Mutations in a minibinder against nucleoside diphosphate kinase

The target is nucleoside diphosphate kinase from Bacillota.

Target sequence: MEQTFIMVKPDGVEQAVIGQIISRFEAKGYQLVHASVLTISEELAKKHYEAHKDRDFFDDLVSFITSGPVFPMVWQGENIIEEARELIGATNPKEAKAGTIRADFGTSISNNVIHGSDSKENAIREIDLFFHS

Starting minibinder sequence: RESRAEERRRLERQLEALLERMDRVLREFRASPLAGSAGARAANYMRIFGMLQIVEELQYRIKQAQ

The predicted pose of the binder on its target:
């Protein structure tokens, strides 16, 4: 069965909406496979953002994602990579459809609460990175 | 009317331009007198992270155009 990586970002954890997010995924019939409250290490952050390692902004990304706890998860379900992104909503919360996570809890494109994998390849990579070493 | 291949190339150009702009925004901030201010650093940090969200959206659209 297809799996995806979902992560509540530091702004979502700070808003205390982890439980509401979990409830929405379960209401759709998806199965939670892994979850952890995690402060991302610098090493893990560098691996997560390694595609940008030669960019001037790389260190700022690493500093941002390591600045507070996140809540990575693995969810399982049919066509879940696409379905989870539909549940999450548009990248800009002001453009996200009513009833999506970002429409309900996001405040700006910088504070958009949640990440979901964009492809099978990235789901596998992100799951392995955060949950398998 | 734009083909999928033309759309992909346009999005790829947009993605590279955005990544270069992110580098430039950060370099200009670091060279400014505001770089010593904790508040200004936090604001610049949020600006860069917001631009990364657009990067991720463009990457997704590029994958959909393949």
């Amino acid at each position: 069965m297809e799996q995806t990586f979902i992560m509540v970002k530091p702004d979502g954890v700070e808003q205390a909406v982890i439980g509401q997010i979990i409830s929405r995924f379960e209401a759709k019939g998806y199965q939670l496979v892994h979850a952890s409250v995690l402060t991302i290490s610098e090493e893990l952050a560098k691996k997560h953002y390694e595609a940008h390692k030669d960019r001037d902004f790389f260190d700022d990304l690493v500093s941002f994602i390591t600045s507070g706890p996140v809540f990575p998860m693995v969810w399982q379900g049919e066509n879940i990579i696409e379905e989870a992104r539909e549940l999450i909503g548009a990248t800009n919360p002001k453009e996200a459809k009513a009833g999506t996570i970002r429409a309900d809890f996001g405040t700006s494109i910088s504070n958009n609460v949640i990440h979901g994998s964009d492809s099978k390849e990235n789901a596998i990579r992100e799951i392995d990175l955060f949950f398998h070493s | 009317r734009e083909s999928r291949a033309e759309e992909r190339r346009r999005l790829e150009r947009q993605l590279e331009a955005l990544l270069e702009r992110m580098d430039r925004v950060l370099r200009e901030f670091r060279a400014s007198p505001l770089a010593g201010s904790a508040g200004a650093r936090a604001a610049n940090y949020m600006r860069i992270f917001g631009m990364l969200q657009i990067v991720e959206e463009l990457q997704y659209r590029i994958k959909q155009a393949q």

All structures and binding outcomes described here are computational estimates, and none has been measured.

The first step combines Glu20Asp in the binder's first helix with Tyr45Ala in its second. Glu20 only grazes target Arg55, while Tyr45 lies against target Asp60, Ser63 and Phe64. According to the prediction, the variant binds better than the starting design, and it becomes the parent sequence, on which further mutations are made. The shorter Asp20 forms a salt bridge with Arg55, and Ala45 just brushes Asp60 and Phe64. Either the charge pair or the removal of a bulky ring could be responsible.

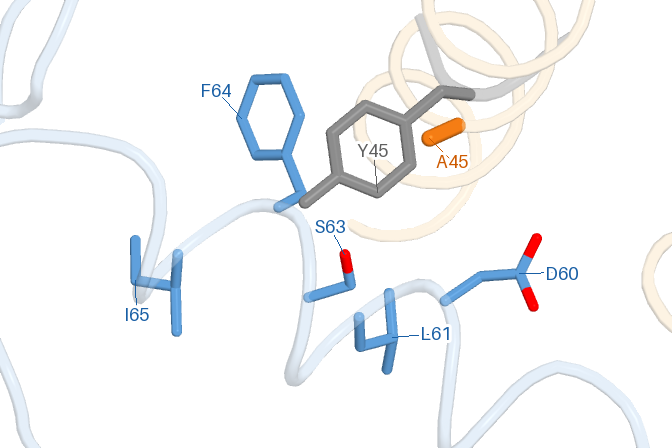
Tyr45Ala near target Asp60, Ser63 and Phe64, with the old side chain in gray, the new one in orange and target residues in blue. Each close-up shows one of several predicted models, with close polar atoms joined by dashes; the text follows the consensus of the predictions, so the two can differ.

Asp23Lys reverses a charge in the first helix. Asp23 rests against target Arg55, Asp56 and Phe57, forming a salt bridge with the arginine and hydrogen bonds to the backbone of the other two, despite the like charge of Asp56. Binding is expected to fall sharply, and the parent sequence is kept. The variant cannot be placed reliably on the target. Lysine cannot accept hydrogen bonds from this loop and probably repels Arg55.

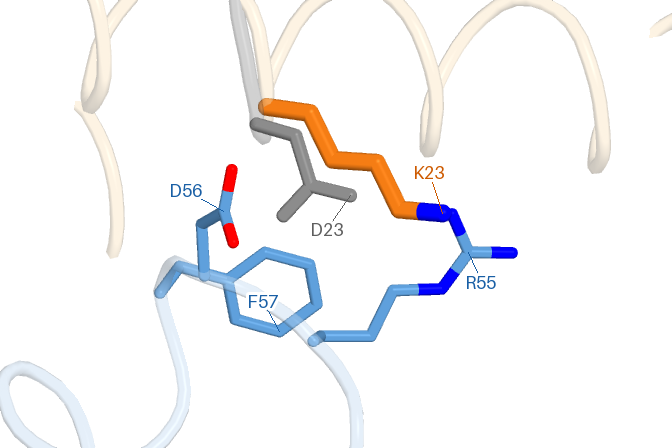
Asp23Lys laid onto the parent's pose, beside target Arg55, Asp56 and Phe57.

Met46His alters a second-helix residue that touches target Phe64 and Ser110 and hydrogen-bonds to the serine through its own backbone. In the structural model, the mutation increases binding, and it is carried forward. His46 keeps both neighbors and forms hydrogen bonds to the backbone of Ser110 and to target Asn111. Its ring, able both to pack and to bond, seems suited to this boundary between an aromatic surface and a polar loop.

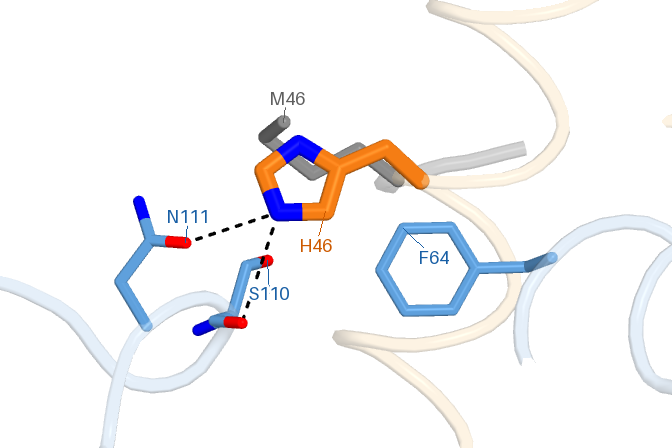
Met46His with target Phe64, Ser110 and Asn111.

Asp23Gly and Arg30Ile come together in the first helix. Asp23 pairs with target Arg55 and bonds to the backbone of target Asp56, while Arg30 forms a salt bridge with target Asp60. The variant is predicted to bind far worse than the parent sequence and is set aside. No dependable pose emerges. Both mutations remove charge pairs, and glycine may also loosen the helix, so the loss cannot be assigned to either alone.

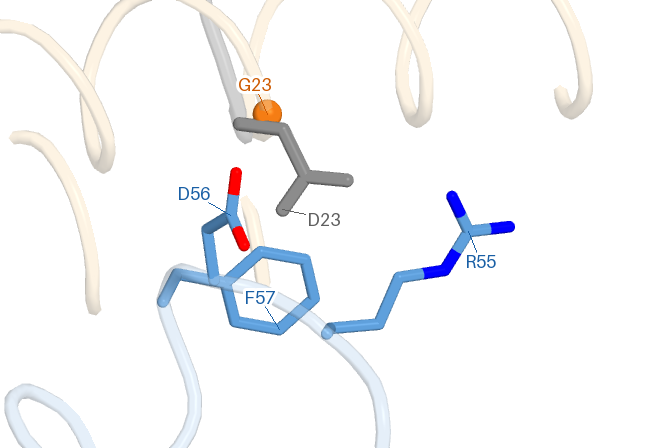
Asp23Gly laid onto the parent's pose, beside target Arg55, Asp56 and Phe57.

Leu52Phe changes a second-helix side chain seated among target Tyr49, His52 and Leu61. Binding is expected to increase, and the variant becomes the parent sequence. Phe52 retains those contacts and also reaches target Phe57, although binder Ile48 loses touch with Leu61. The broader, flat ring probably fills this largely aromatic site more completely than leucine does.

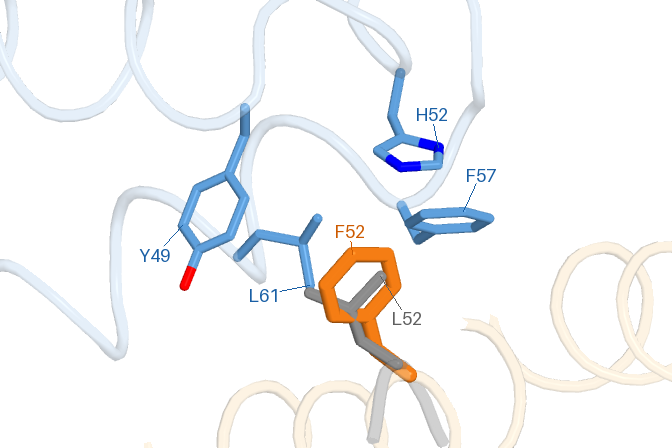
Leu52Phe among target Tyr49, His52, Phe57 and Leu61.

Phe52Tyr adds a hydroxyl to that ring, which meets target Tyr49, His52, Phe57 and Leu61. Modelled binding decreases, so phenylalanine stays. Tyr52 has the same neighbors and gains a hydrogen bond to target His52, while the binder's hydrogen bonds to target Ser110 rearrange. The new bond may not repay the cost of taking a hydroxyl out of water and fitting it into the site.

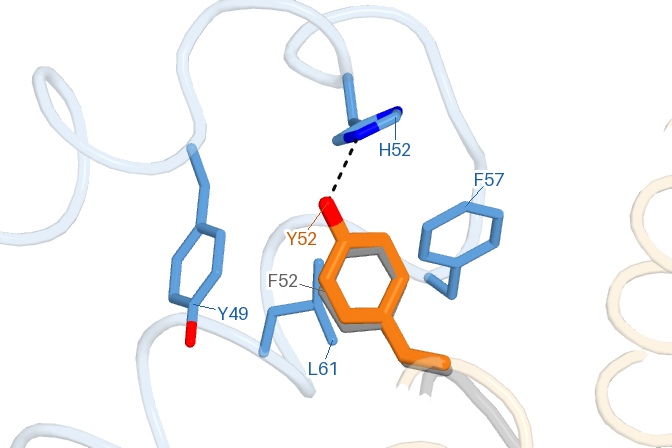
Phe52Tyr among target Tyr49, His52, Phe57 and Leu61.

The next step is Asp23His. In the model of the current parent sequence, Asp23 no longer holds its earlier bonds steadily and is notable only for lying near the like charge of target Asp56. The prediction has the variant binding better, and it is retained. His23 forms a hydrogen bond to Asp56, plausibly replacing repulsion with attraction. Unlike lysine, histidine is mostly neutral, which may make it acceptable near target Arg55.

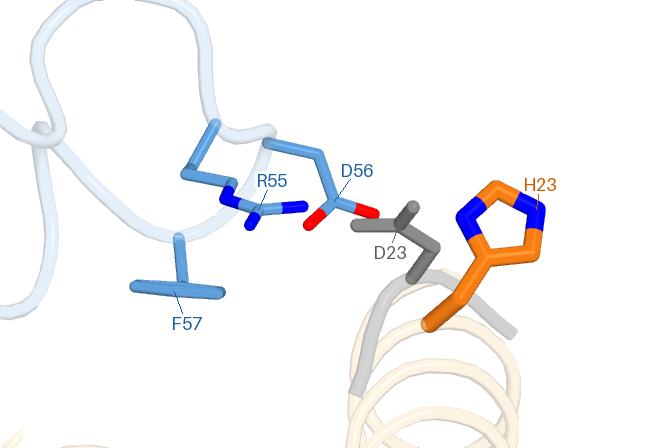
Asp23His beside target Arg55, Asp56 and Phe57.

Asp20Glu restores the starting residue at a binder position that now has no lasting contact with the target. Binding is expected to stay about level with the parent sequence, which keeps Asp20. Glutamate finds no steady partner either, so the length of this acidic side chain appears to matter little in this background.

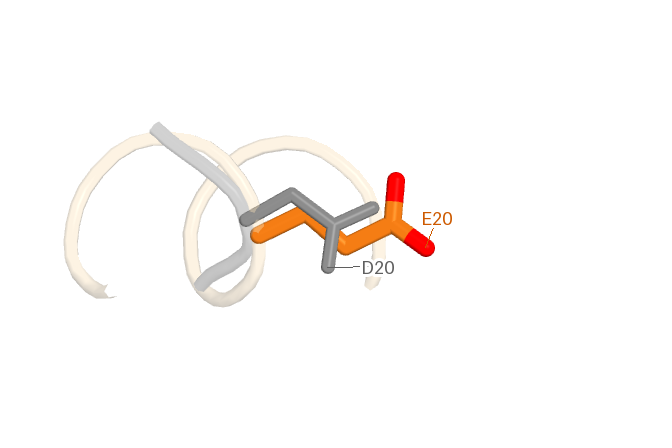
Asp20Glu, with no target residue near enough to be drawn.

Phe49Val shrinks a second-helix residue that spans target Lys9, Tyr49, Leu61, Phe64 and Ile65. According to the structural model, binding decreases, and the mutation is dropped. Val49 reaches only Phe64, and binder His46 loses both its contact with that ring and its bond to the backbone of target Ser110. A short, branched side chain probably leaves much of this hydrophobic surface uncovered.

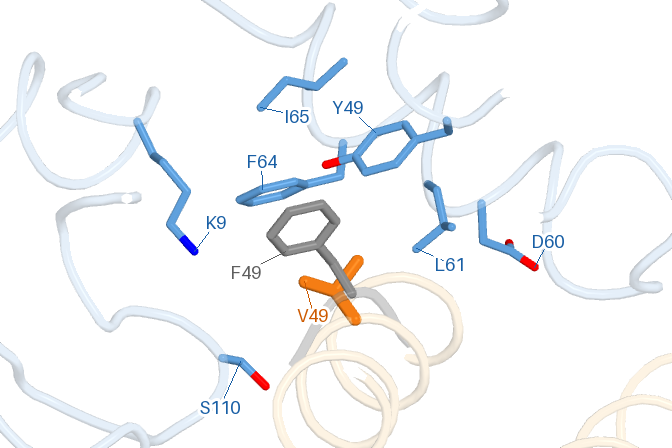
Phe49Val with target Lys9, Tyr49, Leu61, Phe64 and Ile65.

Leu26Ala trims a first-helix residue lying against target Asp56 and Phe57. The variant is predicted to bind much like the parent sequence, which is unchanged. Ala26 still touches both residues. Binder His23 settles against the same loop, while binder Arg30 loses its salt bridge to target Asp60 and binder Phe49 loses some packing. These shifts may offset one another, and leucine's bulk seems dispensable.

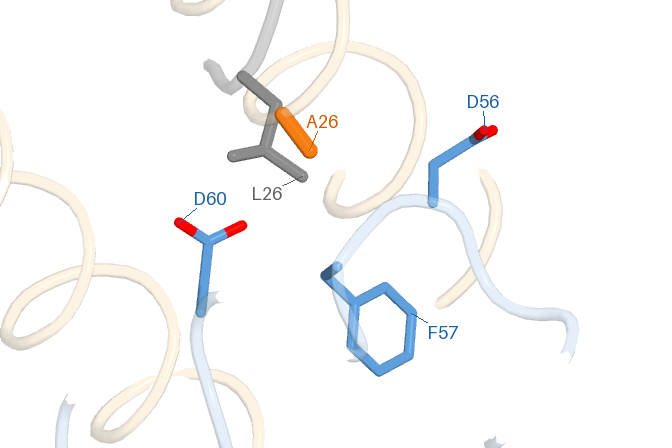
Leu26Ala near target Asp56, Phe57 and Asp60.

Phe52His puts a smaller, polar ring where phenylalanine contacts target Tyr49, His52, Phe57 and Leu61. Binding is expected to decrease relative to the parent sequence, and Phe52 remains. The new histidine hydrogen-bonds to target His52 but loses Tyr49, and binder Gln53 gives up its bonds to target Ile109 and Asn112. As with tyrosine, an added hydrogen bond seems worth less here than a well-fitted nonpolar ring.

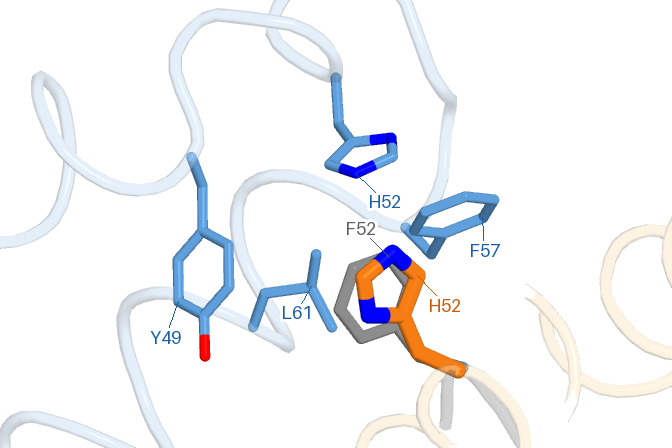
Phe52His among target Tyr49, His52, Phe57 and Leu61.

Ile48Glu introduces a charge in the second helix, where isoleucine leans on target Phe57 and Asp60. In the model, binding drops steeply, and the mutation is not kept. Glu48 still touches Phe57, but the binder shifts: its Leu19 and Met22 leave the target loop, while its Arg41 pairs with Asp60. A carboxylate between a hydrophobic ring and another acid is probably unfavorable enough to displace the binder.

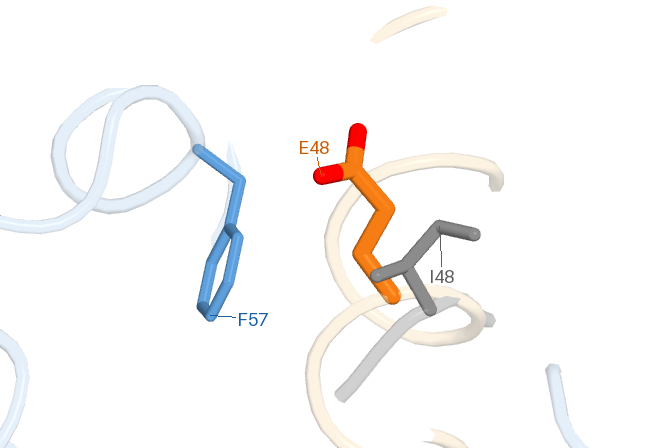
Ile48Glu beside target Phe57, with the parent binder laid onto the new pose.

Gln53Met replaces a second-helix amide that hydrogen-bonds to target Lys9, Asn112 and the backbone of Ile109. Predicted binding is about the same as for the parent sequence, so glutamine stays. Met53 forfeits those bonds and rests against Ile109 instead. Nonpolar contact apparently compensates for the lost polar interactions.

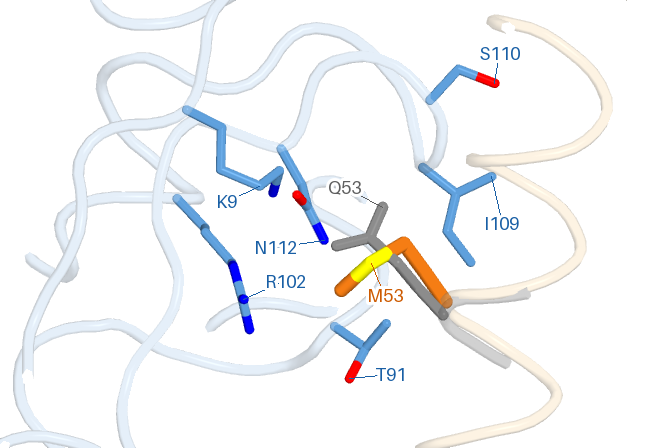
Gln53Met near target Lys9, Ile109 and Asn112.

Ile54Arg changes the adjacent binder residue, which sits against target Ile109. Binding is expected to remain roughly level, and the parent sequence stands. Arg54 only skims Ile109, and binder Glu57 loses a hydrogen bond to target Thr91. These contacts seem to contribute little, perhaps because they are partly exposed to water.

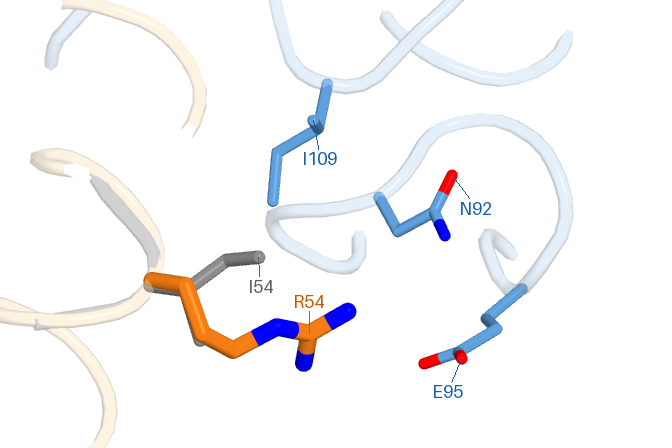
Ile54Arg near target Asn92, Glu95 and Ile109.

Met22Trp enlarges a first-helix residue in contact with target Phe57. The structural model indicates a large decrease in binding, and methionine is retained. Despite its size, Trp22 makes no consistent contact with the target. The rigid indole may not fit where flexible methionine does, though the lost contact alone hardly explains so large an effect.

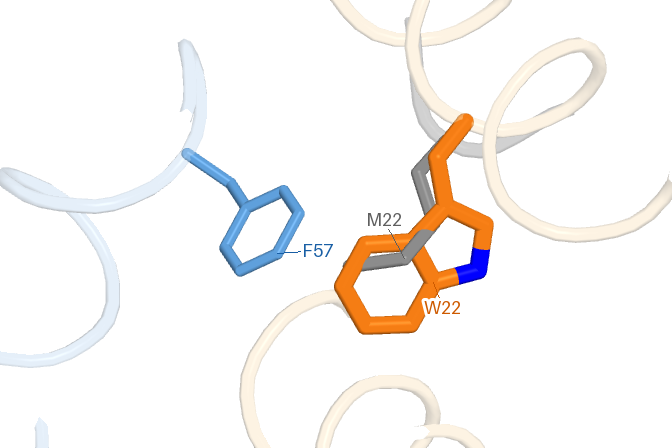
Met22Trp beside target Phe57.

Leu19Tyr, His23Asp, Leu26Ala and Phe49Trp are made in a single step. In the first helix, Leu19 touches target Arg55 and Phe57, His23 bonds to target Asp56, and Leu26 meets Asp56 and Phe57. In the second, Phe49 covers target Lys9, Tyr49, Leu61, Phe64 and Ile65. According to the prediction, the variant binds better than the parent sequence, and all four mutations are carried forward.

Tyr19 extends its packing to target His52. Asp23 regains its salt bridge with Arg55 and its bonds to the loop backbone, and Ala26 keeps the leucine's neighbors. Trp49 loses target Tyr49 but reaches target Ser110 and hydrogen-bonds to its backbone, as binder His46 ceases to do so. Binder Glu16 and Arg27 also gain salt bridges, to Arg55 and Asp56 respectively. No mutation can be credited alone. Since Leu26Ala was neutral by itself and histidine earlier outranked aspartate, the larger rings may supply the gain, or the mutations may depend on one another.

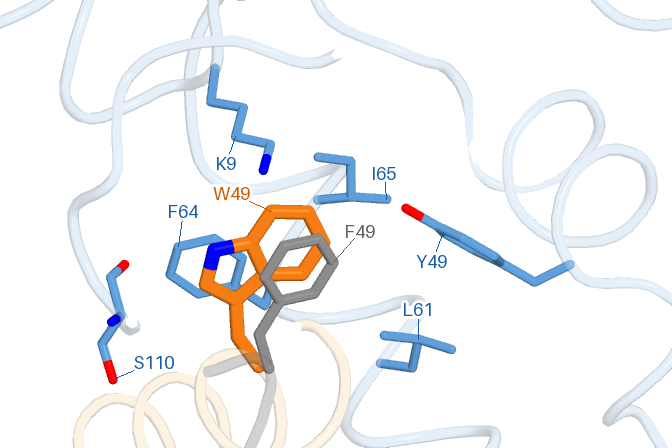
Phe49Trp with target Lys9, Tyr49, Leu61, Phe64, Ile65 and Ser110.

Tyr19Phe removes the hydroxyl from a binder ring lying against target His52, Arg55 and Phe57. Binding is expected to stay about level with the parent sequence, which keeps tyrosine. Phe19 touches the same residues, and binder Asp20 picks up a salt bridge with Arg55. Whatever this position contributes probably comes from the ring, with little need for the hydroxyl.

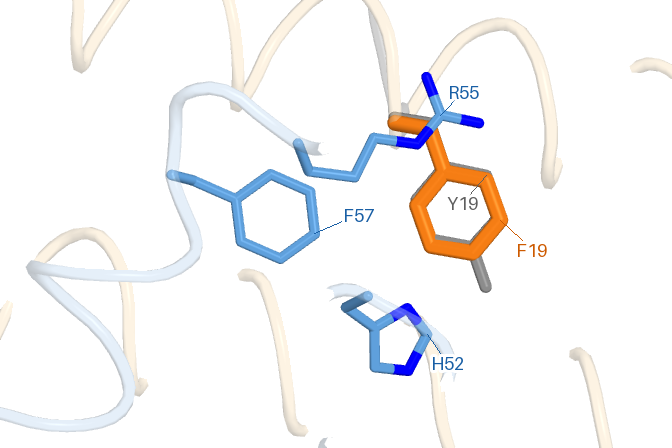
Tyr19Phe against target His52, Arg55 and Phe57.

The best design overall carries Leu19Tyr, Glu20Asp, Leu26Ala, Tyr45Ala, Met46His, Phe49Trp and Leu52Phe. It is predicted to bind far better than the starting design, and its interface is modelled with confidence.

Final sequence: RESRAEERRRLERQLEALYDRMDRVAREFRASPLAGSAGARAANAHRIWGMFQIVEELQYRIKQAQ

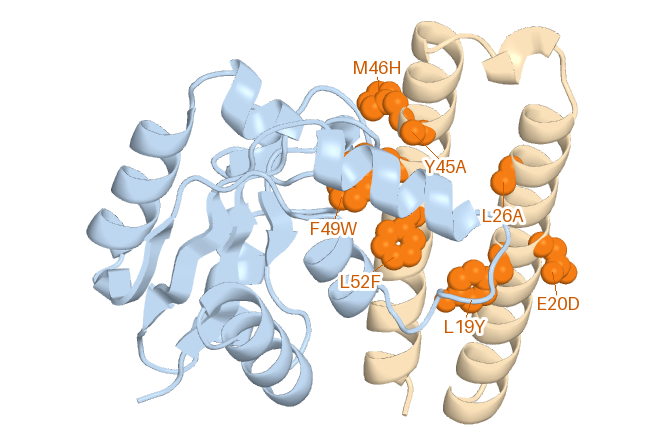
The whole final complex, with the target in pale blue, the binder in pale orange and side chains that differ from the start as orange spheres.

Against this target, the predictions favor a binder that covers the hydrophobic surface around target Phe57, Leu61 and Phe64 with closely fitted side chains. Binder position 52 does best with phenylalanine, ahead of leucine, tyrosine and histidine. Position 49 suits a large aromatic residue, 48 a nonpolar one such as isoleucine, and 22 the flexible methionine, while tyrosine and phenylalanine serve equally at 19. Beside this core, the predictions favor polar partners for the target's loops: histidine at binder position 46 for target Ser110 and Asn111, and aspartate or histidine at 23, depending on the background, for the loop from target Arg55 to Phe57.

Binder positions 20, 26, 53 and 54 tolerate the substitutions tried. The predictions weigh against a small residue at 49 or a polar ring at 52, and most heavily against lysine at 23, glycine at 23 combined with isoleucine at 30, tryptophan at 22 and a negative charge at 48.